# Side-chain swaps in a minibinder against an isochorismatase-like protein

The target was an isochorismatase-like domain-containing protein from Pseudomonadota, possibly a single domain of a longer chain.

Target sequence: MPHADERELSKQVPDAFCGSFLEMWLRSDGIRQIVIVGVVTNNSIESTARSGGNLGFEVVVAHDACFTFDQKDFFGTPRSAEDVHAMSLANVHGEYATVLSTAQVLQHAAAQ

Starting binder, 63 residues: MVKEFIEEIKKYYGDEDVIELIEKITSLPEDSELNFAAIFVQDEIIKEDGTKEYRLLVRKFKN

A model of the two together, with the target as the first chain:
């Protein structure tokens, strides 16, 4: 059954594309550009951006519409949400996605 | 429909950090000739039976 809300999907992994109908659903309407927002930057956002880029979509991540939390790194060092966020965005920018602000996304959309 | 999309996001986060994100999403166009999708991705929710669920909400903007 579809989700209770229109256009809602659920899955068992952070990557929105892996094991889901998302790719097919987007391509069926000729969608080539996607804008990813949400939580958290260094998990579901980063995973989905990497996957979308590998699948050939023009991926945009709106950095001011994503967030994460303070957390410890692998070695137990506390890292601020800001640092975690910035590093995650750097990991995807260029190779998998284009990181823009929400304002830049609206400008990009309007230029078409 | 954008308002309905935002109300669903609020159900998952329900705090101050999410309000700023929602406001930025609501500035996205609803009825453009653009072919793109806004994809809201959420990290895991651990359900009462201990299973994990990841949600995404997708808003297509028509061509």
């Amino acid at each position: 059954m579809p989700h209770a809300d229109e256009r809602e999907l659920s899955k068992q992994v952070p990557d929105a594309f892996c094991g889901s109908f998302l790719e097919m659903w987007l391509r069926s309407d000729g969608i080539r550009q996607i804008v990813i927002v949400g939580v958290v930057t260094n998990n579901s956002i980063e995973s989905t951006a990497r996957s979308g880029g590998n699948l050939g979509f023009e991926v945009v991540v709106a950095h001011d519409a994503c967030f994460t939390f303070d957390q410890k790194d692998f070695f137990g060092t506390p890292r601020s949400a800001e640092d975690v966020h910035a590093m995650s965005l750097a990991n995807v920018h260029g190779e998998y996605a284009t990181v823009l602000s929400t304002a830049q996304v609206l400008q990009h959309a309007a230029a078409q | 429909m954008v308002k309905e999309f935002i109300e669903e996001i609020k159900k998952y986060y329900g705090d101050e950090d999410v309000i700023e994100l929602i406001e930025k999403i609501t500035s996205l166009p609803e009825d453009s000739e653009l072919n793109f999708a806004a994809i809201f991705v959420q990290d895991e929710i651990i359900k009462e039976d201990g299973t994990k669920e990841y949600r995404l909400l997708v808003r297509k903007f028509k061509n």

The site centred on two stretches of the target, roughly Arg7 to Lys11 and Gln33 to Val39, along with the neighbouring helices and loops. The starting binder paired one strand with each stretch through backbone hydrogen bonds.

All structures and binding outcomes here were computed, and none was checked by experiment. Each step altered the best design so far and was compared with it, and swaps were carried forward only where stated.

## 1. Glu8Gln, Arg55Lys and Lys60Val

The binder's Glu8 lay near the target's like-charged Glu8, with which binder Arg55 formed a salt bridge. Binder Lys60 packed against target Trp25 and Ile31 and formed a salt bridge with Asp29.

Predicted binding was about the same. Gln8 removed the repulsion, Lys55 kept its salt bridge, and Val60 lost the one to Asp29 while keeping the nonpolar contacts. Gains and losses may have cancelled.

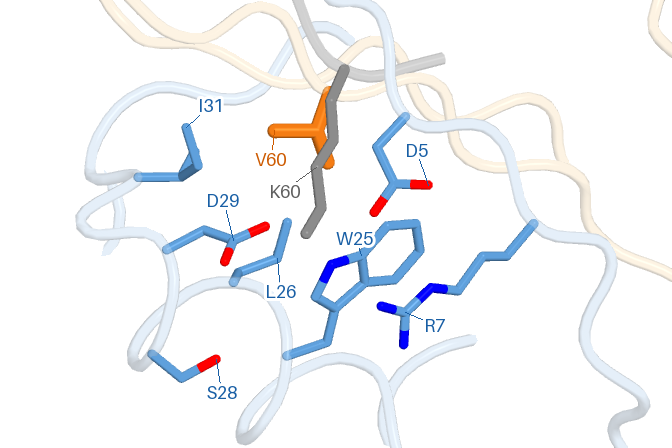
Lys60Val near target Trp25, Asp29 and Ile31, with the old side chain in gray, the new one in orange and target residues in blue. Here and below, any dashes link polar atoms that lie close in one sampled model; the description keeps to bonds found in a majority of the models.

## 2. Ile25Trp

Ile25, in the binder's second helix, had no steady contact with the target.

The variant was predicted to bind more tightly and became the best design so far. Tryptophan packed against target Val35, Val37, Ala62, Thr102 and Val105, and hydrogen-bonded to Thr102. Its large ring probably filled a mostly nonpolar pocket beyond isoleucine's reach, while supplying a ring NH for the one polar partner.

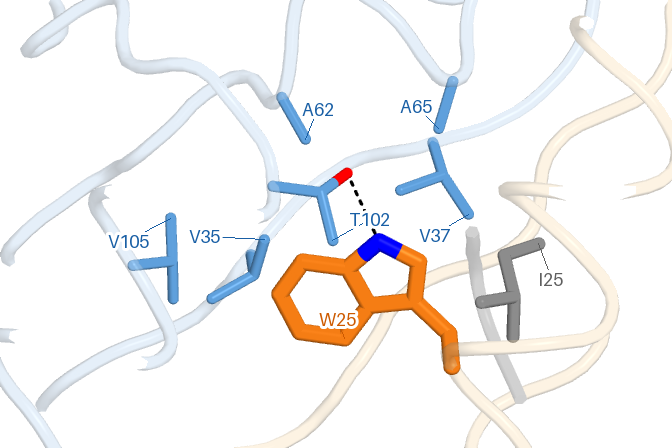
Ile25Trp among target Val35, Val37, Ala62, Thr102 and Val105.

## 3. Trp25Met

Methionine replaced the binder's tryptophan in the pocket between target Val35, Val37 and Thr102.

This design was predicted to bind more weakly, and it could not be placed on the target with confidence. Methionine is hydrophobic but slim and flexible, so it probably could not substitute for the broad ring and its hydrogen bond.

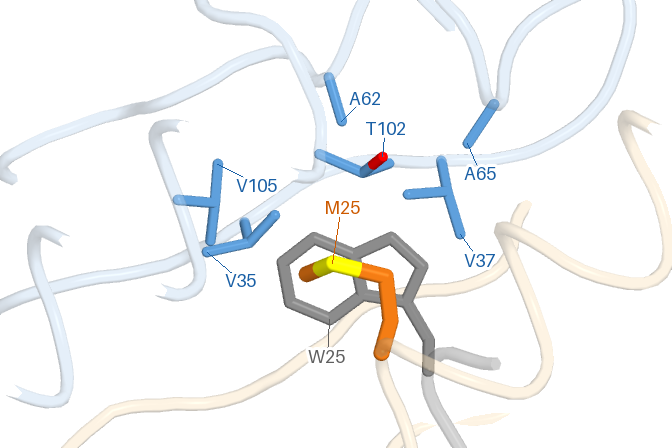
Trp25Met with target Val35, Val37, Thr102 and Val105.

## 4. Val18Trp, Glu33Tyr and Leu34Gln

Val18, in the binder's second helix, touched target Ala65 and Phe67. In the loop after that helix, Glu33 had no regular partner and Leu34 rested on target Ala109.

The prediction hardly moved. Trp18 met target Val39 and Phe67, Tyr33 took over Ala109, and Gln34 only grazed Gln33. The swaps seemed to trade one set of contacts for another.

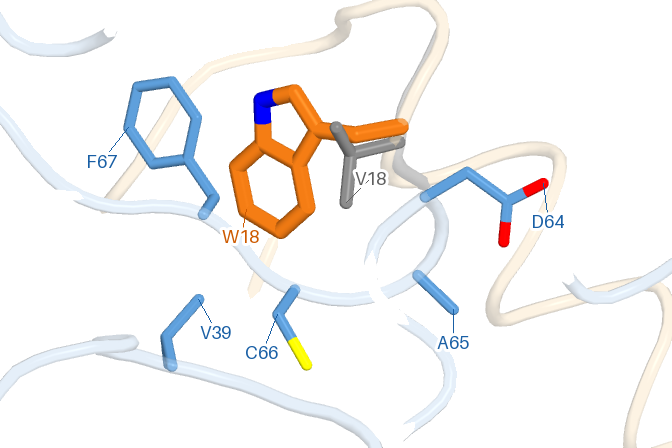
Val18Trp beside target Val39, Ala65 and Phe67.

## 5. Val18Met, Ile22Ser and Glu33Tyr

The binder's Val18 and Ile22, one helical turn apart, both touched target Ala65, and Val18 also met Phe67. Binder Glu33 had no lasting contact.

The trio was predicted to bind more weakly, with no reliable placement. Tyr33 had been tolerated in step 4, which pointed toward the helix swaps. Small, polar Ser22 may have left a gap against a nonpolar surface, though it was not tested alone.

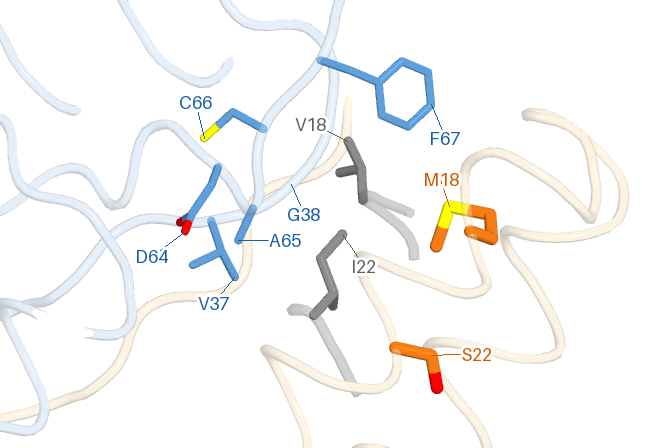
Val18Met and Ile22Ser near target Ala65 and Phe67, with the two designs superimposed.

## 6. Trp25Ser, Asp43Gln and Tyr54Gln

Binder Trp25 filled its pocket, and Asp43, just past the first strand, hydrogen-bonded to target Val39, Val40, Asn43 and Ser44. Tyr54, on the binder's third strand, lay along target Lys11 to Pro14.

The result was predicted to bind much more weakly, and its position was uncertain. Losing two aromatic side chains probably removed much of the packing, but the three effects could not be separated.

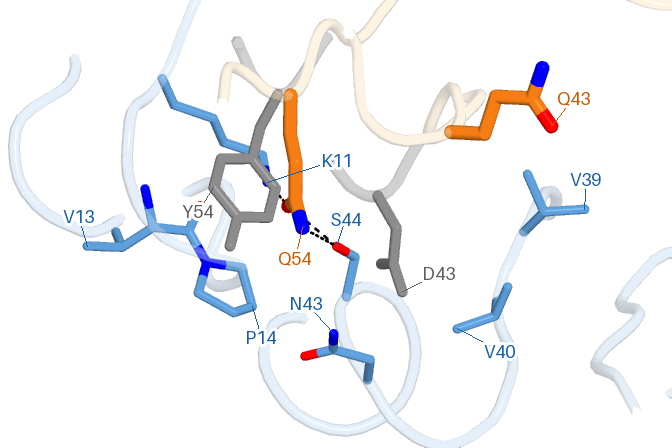
Tyr54Gln and Asp43Gln with target Lys11, Val13, Pro14, Asn43 and Ser44.

## 7. Glu33Leu and Phe40Ile

The binder's loop residue Glu33 still lacked a partner, while Phe40, on its first strand, packed against target Val37.

Together the swaps were predicted to make the binder hold much more tightly, and both entered the best design so far. Leu33 settled against Leu106 and Ala109 of a target helix, and Ile40 kept the Val37 contact. Replacing a charge with a hydrophobic side chain beside this nonpolar patch was a plausible explanation, although this step alone could not assign credit.

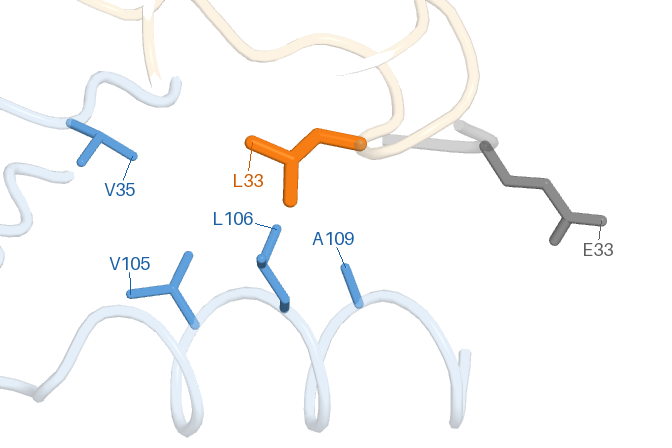
Glu33Leu beside target Leu106 and Ala109, with the two designs superimposed.

## 8. Ile9Met, Tyr13Trp and Leu57Lys

Ile9, in the binder's first helix, touched target Val39 and Phe67, and binder Tyr13 also met Phe67. Leu57, on the third strand, lay against target Glu6 and Glu8.

This combination was predicted to bind far more weakly. Yet Met9 added target Phe69, Trp13 reached Thr68, Ala81 and His85, and Lys57 formed a salt bridge with Glu6. Binder Val18 and Leu21 lost some packing, so the new side chains may have unseated the second helix. The contacts did not clearly explain so large a drop.

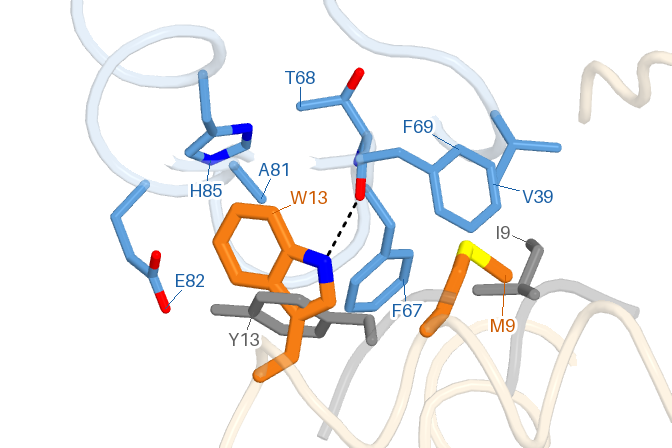
Tyr13Trp and Ile9Met near target Val39, Phe67, Thr68 and His85, with the two designs superimposed.

## 9. Glu53Asp and Leu56Lys

On the binder's third strand, Glu53 touched target Ser10. Leu56 paired its backbone with target Leu9 and packed against Leu9 and Lys11.

The pair was predicted to bind much more weakly. The shorter Asp53 lost Ser10, while Lys56 kept the pairing and added hydrogen bonds to Ser20 and the Ala16 backbone. Those bonds may not have repaid the cost of putting a positive charge in a largely nonpolar spot near target Lys11.

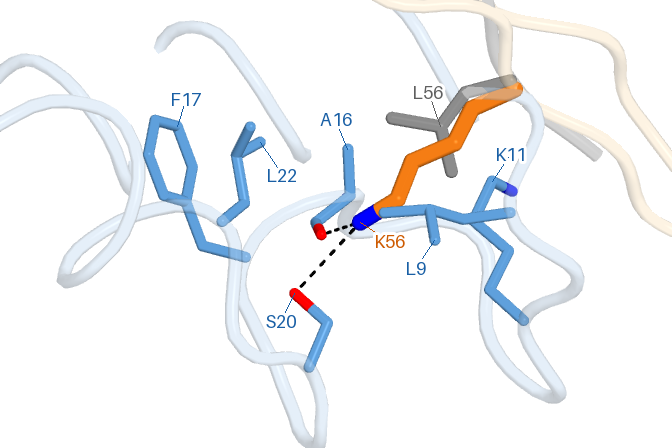
Leu56Lys among target Leu9, Lys11, Ala16 and Ser20.

## 10. Arg59Pro

Arg59, late in the binder's third strand, packed against target Glu6.

With proline there, the design was predicted to bind far more weakly. Pro59 only brushed Asp5, and binder Leu57 also lost Glu6. Proline lacks a backbone NH and restricts the chain's shape, so it probably distorted the strand besides removing a positive charge from an acidic neighbourhood.

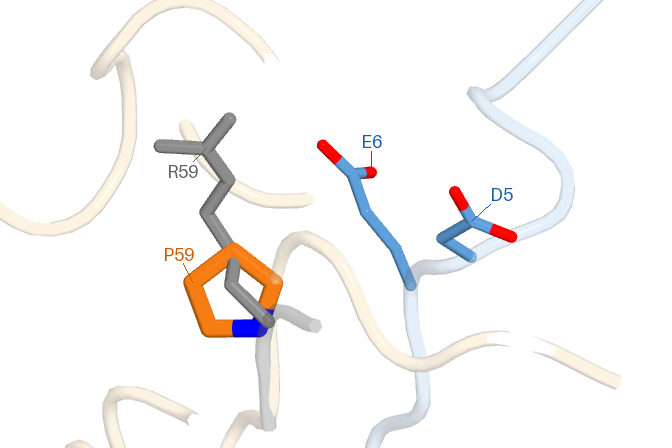
Arg59Pro next to target Asp5 and Glu6.

## 11. Trp25Leu and Lys52Leu

Binder Trp25 spanned the pocket from target Val35 to Thr102, whereas Lys52, on the third strand, scarcely reached target Gln12.

The variant was predicted to bind more weakly. Leu25 kept only Thr102 and Val105, and Leu52 found no stable partner. The binder shifted, with its Ile9 and Ile22 leaving target Phe67. An underfilled pocket was the likelier cause, in line with step 3.

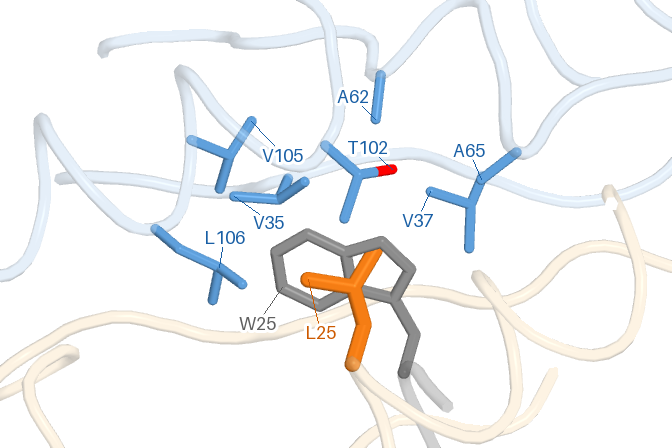
Trp25Leu with target Val35, Val37, Thr102 and Val105.

## 12. Leu28Asn, Ala37Phe and Val41Phe

The binder's loop residue Leu28 touched target Leu106. Ala37 and Val41 paired the first strand with the target's backbone, Ala37 packing against Ile31 and Val41 against Ser44 and Ile45.

This set was predicted to bind much more weakly, and no dependable arrangement emerged. The phenylalanines may have been too bulky to let the strands meet, and polar Asn28 was probably a poor partner for leucine. No swap was isolated.

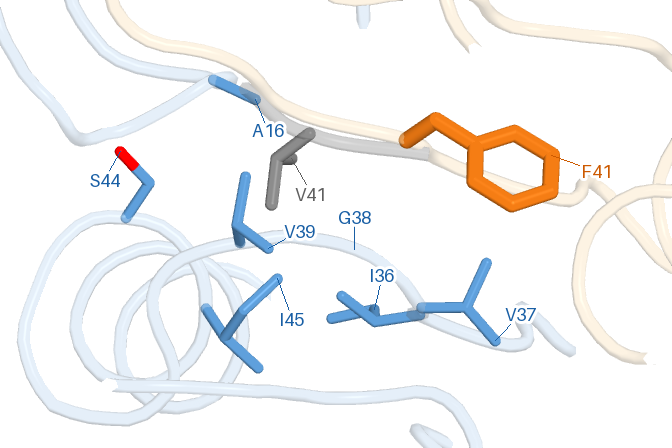
Val41Phe near target Val37, Val39, Ser44 and Ile45.

## 13. Lys60Asp

Lys60, on the binder's third strand, lay against target Trp25 and Ile31 and formed a salt bridge with Asp29.

Reversing the charge gave a design predicted to bind far more weakly. Asp60 kept a backbone bond to target Asp5, but lost Trp25 and sat close to the like-charged Asp29. Valine had been tolerated here among the swaps of step 1, so repulsion and lost packing probably mattered more than the missing salt bridge.

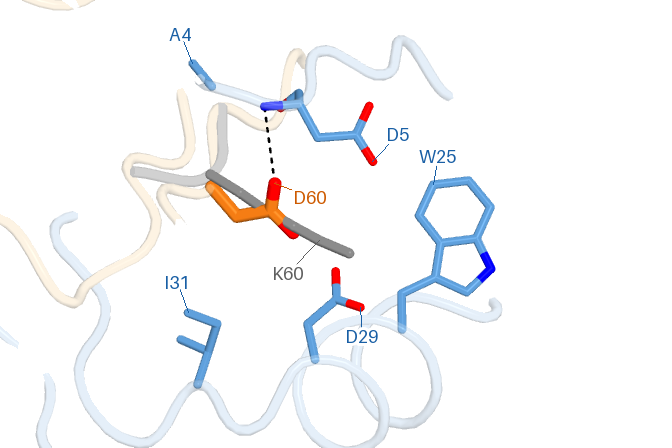
Lys60Asp beside target Asp5, Trp25, Asp29 and Ile31.

## 14. Ile40Phe

This swap restored the binder's original residue at a strand position where isoleucine touched target Val37.

Predicted binding stayed essentially level. Phenylalanine made the same contact, so either hydrophobic side chain appeared to serve. The reversal also indicated that Glu33Leu had supplied most of the gain in step 7.

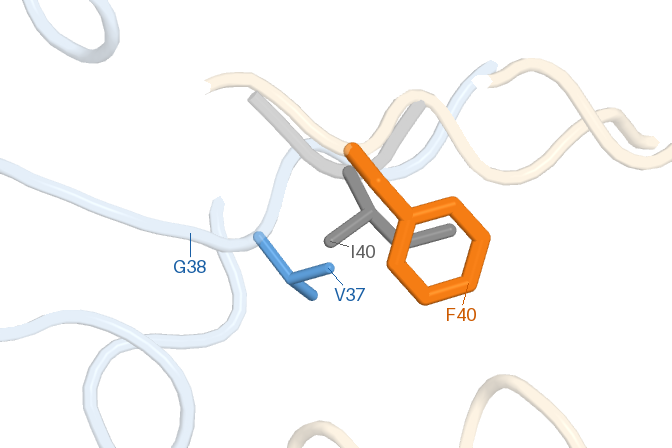
Ile40Phe beside target Val37 and Gly38.

## 15. Glu53Ile and Leu56Val

Binder Glu53 rested on target Ser10, and Leu56 on Leu9 and Lys11.

The design was predicted to bind about as tightly as before. Ile53 made only glancing contacts, while Val56 kept the backbone pairing and packed against Leu9 and Ala16. Since weakening the Ser10 contact seemed to cost little, Lys56 became the stronger suspect in step 9.

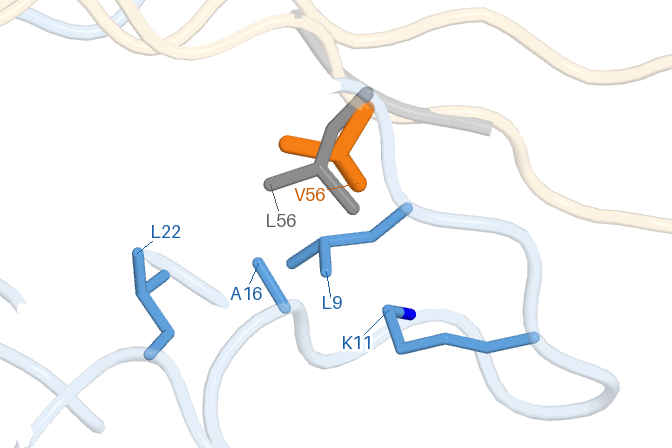
Leu56Val among target Leu9, Lys11 and Ala16.

## 16. Trp25Val

Valine alone replaced binder Trp25, whose ring touched target Val35, Val37, Ala62, Thr102 and Val105.

The design was predicted to bind much more weakly. Val25 lost Ala62, Val105 and the hydrogen bond to Thr102, and binder Ile9 and Ile22 again left target Phe67. The tryptophan appeared both to fill the pocket and to position the helices.

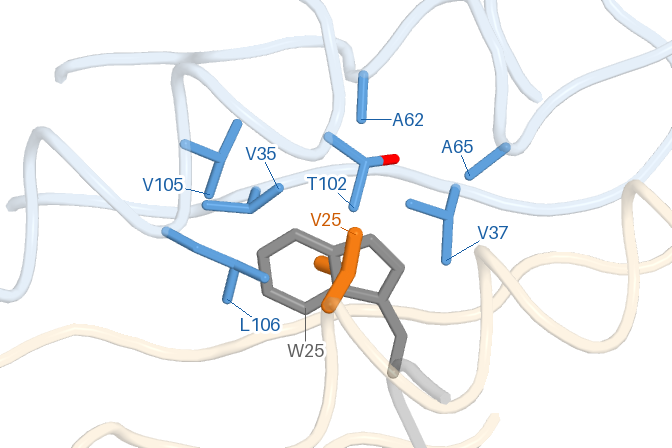
Trp25Val with target Val35, Val37, Ala62, Thr102 and Val105.

## 17. Leu34Met, Phe36Trp and Leu57Ile

In the loop before the binder's first strand, Leu34 grazed target Gln33, and Phe36 covered Gln33, Ile34 and Val35. Binder Leu57 touched target Glu6 and Glu8.

There was no appreciable change in predicted binding. Met34 and Ile57 matched their predecessors' contacts, while Trp36 added target Val60, Val105 and a hydrogen bond to Gln33. The position evidently had room for a larger ring, but the extra contacts brought no visible benefit.

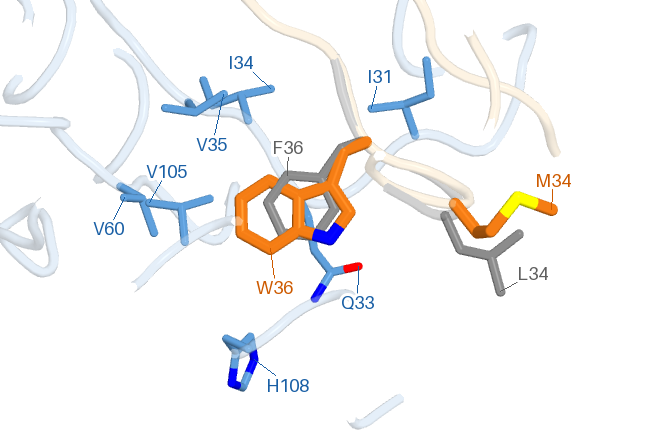
Phe36Trp and Leu34Met near target Gln33, Val35, Val60 and Val105.

## 18. Leu34Phe, Phe36Tyr and Asp43His

Binder Leu34 lay at the fringe by target Gln33, and Phe36 packed along Gln33 to Val35. Binder Asp43 hydrogen-bonded to target Val39, Val40, Asn43 and Ser44.

The variant was predicted to bind more tightly, and all three swaps were kept. Phe34 and Tyr36 made the same contacts as the residues they replaced, and His43 retained only the backbone bond to Val39. The contacts did not explain the gain. Removing a partly buried charge might have helped, but no single swap could be credited.

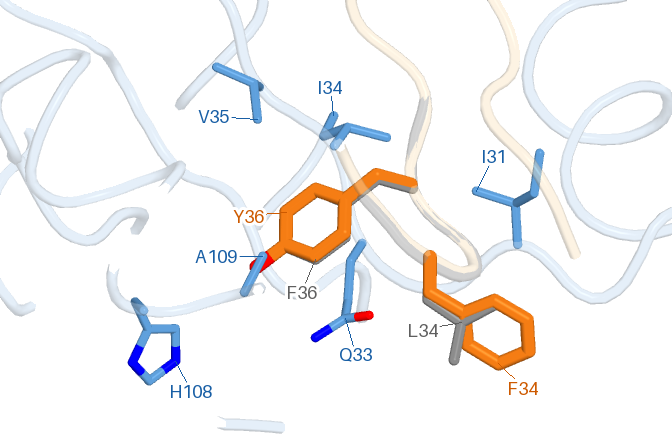
Phe36Tyr and Leu34Phe near target Gln33, Ile34, Val35 and Ala109.

## The final design and what the target wants

The design from step 18 was the best overall, with a confidently modelled interface, and was predicted to bind much more tightly than the start. It carried Ile25Trp, Glu33Leu, Leu34Phe, Phe36Tyr, Phe40Ile and Asp43His.

Final sequence: MVKEFIEEIKKYYGDEDVIELIEKWTSLPEDSLFNYAAIIVQHEIIKEDGTKEYRLLVRKFKN

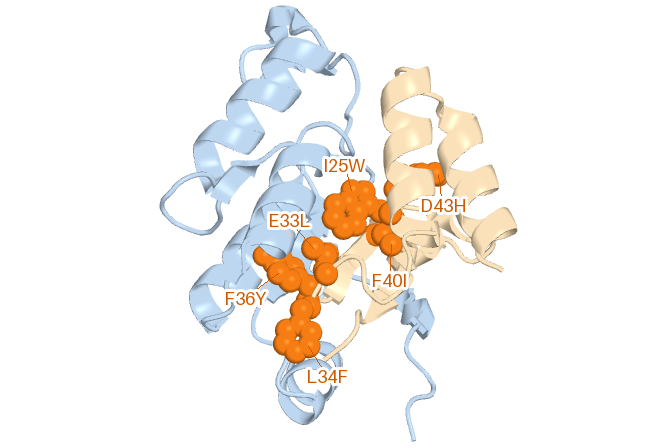
The whole final complex, with the target in pale blue, the binder in pale orange and the side chains that differ from the start as orange spheres.

The predictions favored hydrophobic anchors added to two paired strands. Binder position 25 needed tryptophan in the pocket lined by target Val35, Val37, Ala62, Thr102 and Val105, and every design with a smaller residue there fared less well. Position 33 favored leucine against target Leu106 and Ala109. Nonpolar residues at binder positions 9, 18 and 22 covered the patch around target Phe67, though their separate contributions were unresolved.

Binder positions 37, 39, 41, 54, 56 and 58 carried most of the backbone pairing. The results suggested compact side chains at 37 and 41, an aliphatic one at 56, and lysine or a neutral hydrophobic residue at 60. Position 36 accepted several aromatic rings, and 40 took either isoleucine or phenylalanine.

The predictions argued most clearly against shrinking binder Trp25, putting proline at 59, or placing an acid at 60 beside target Asp29. More tentatively, they disfavored lysine at 56, polar residues at 22 and 28, and added bulk at 37 and 41. Extra contacts alone were a poor guide to tighter predicted binding.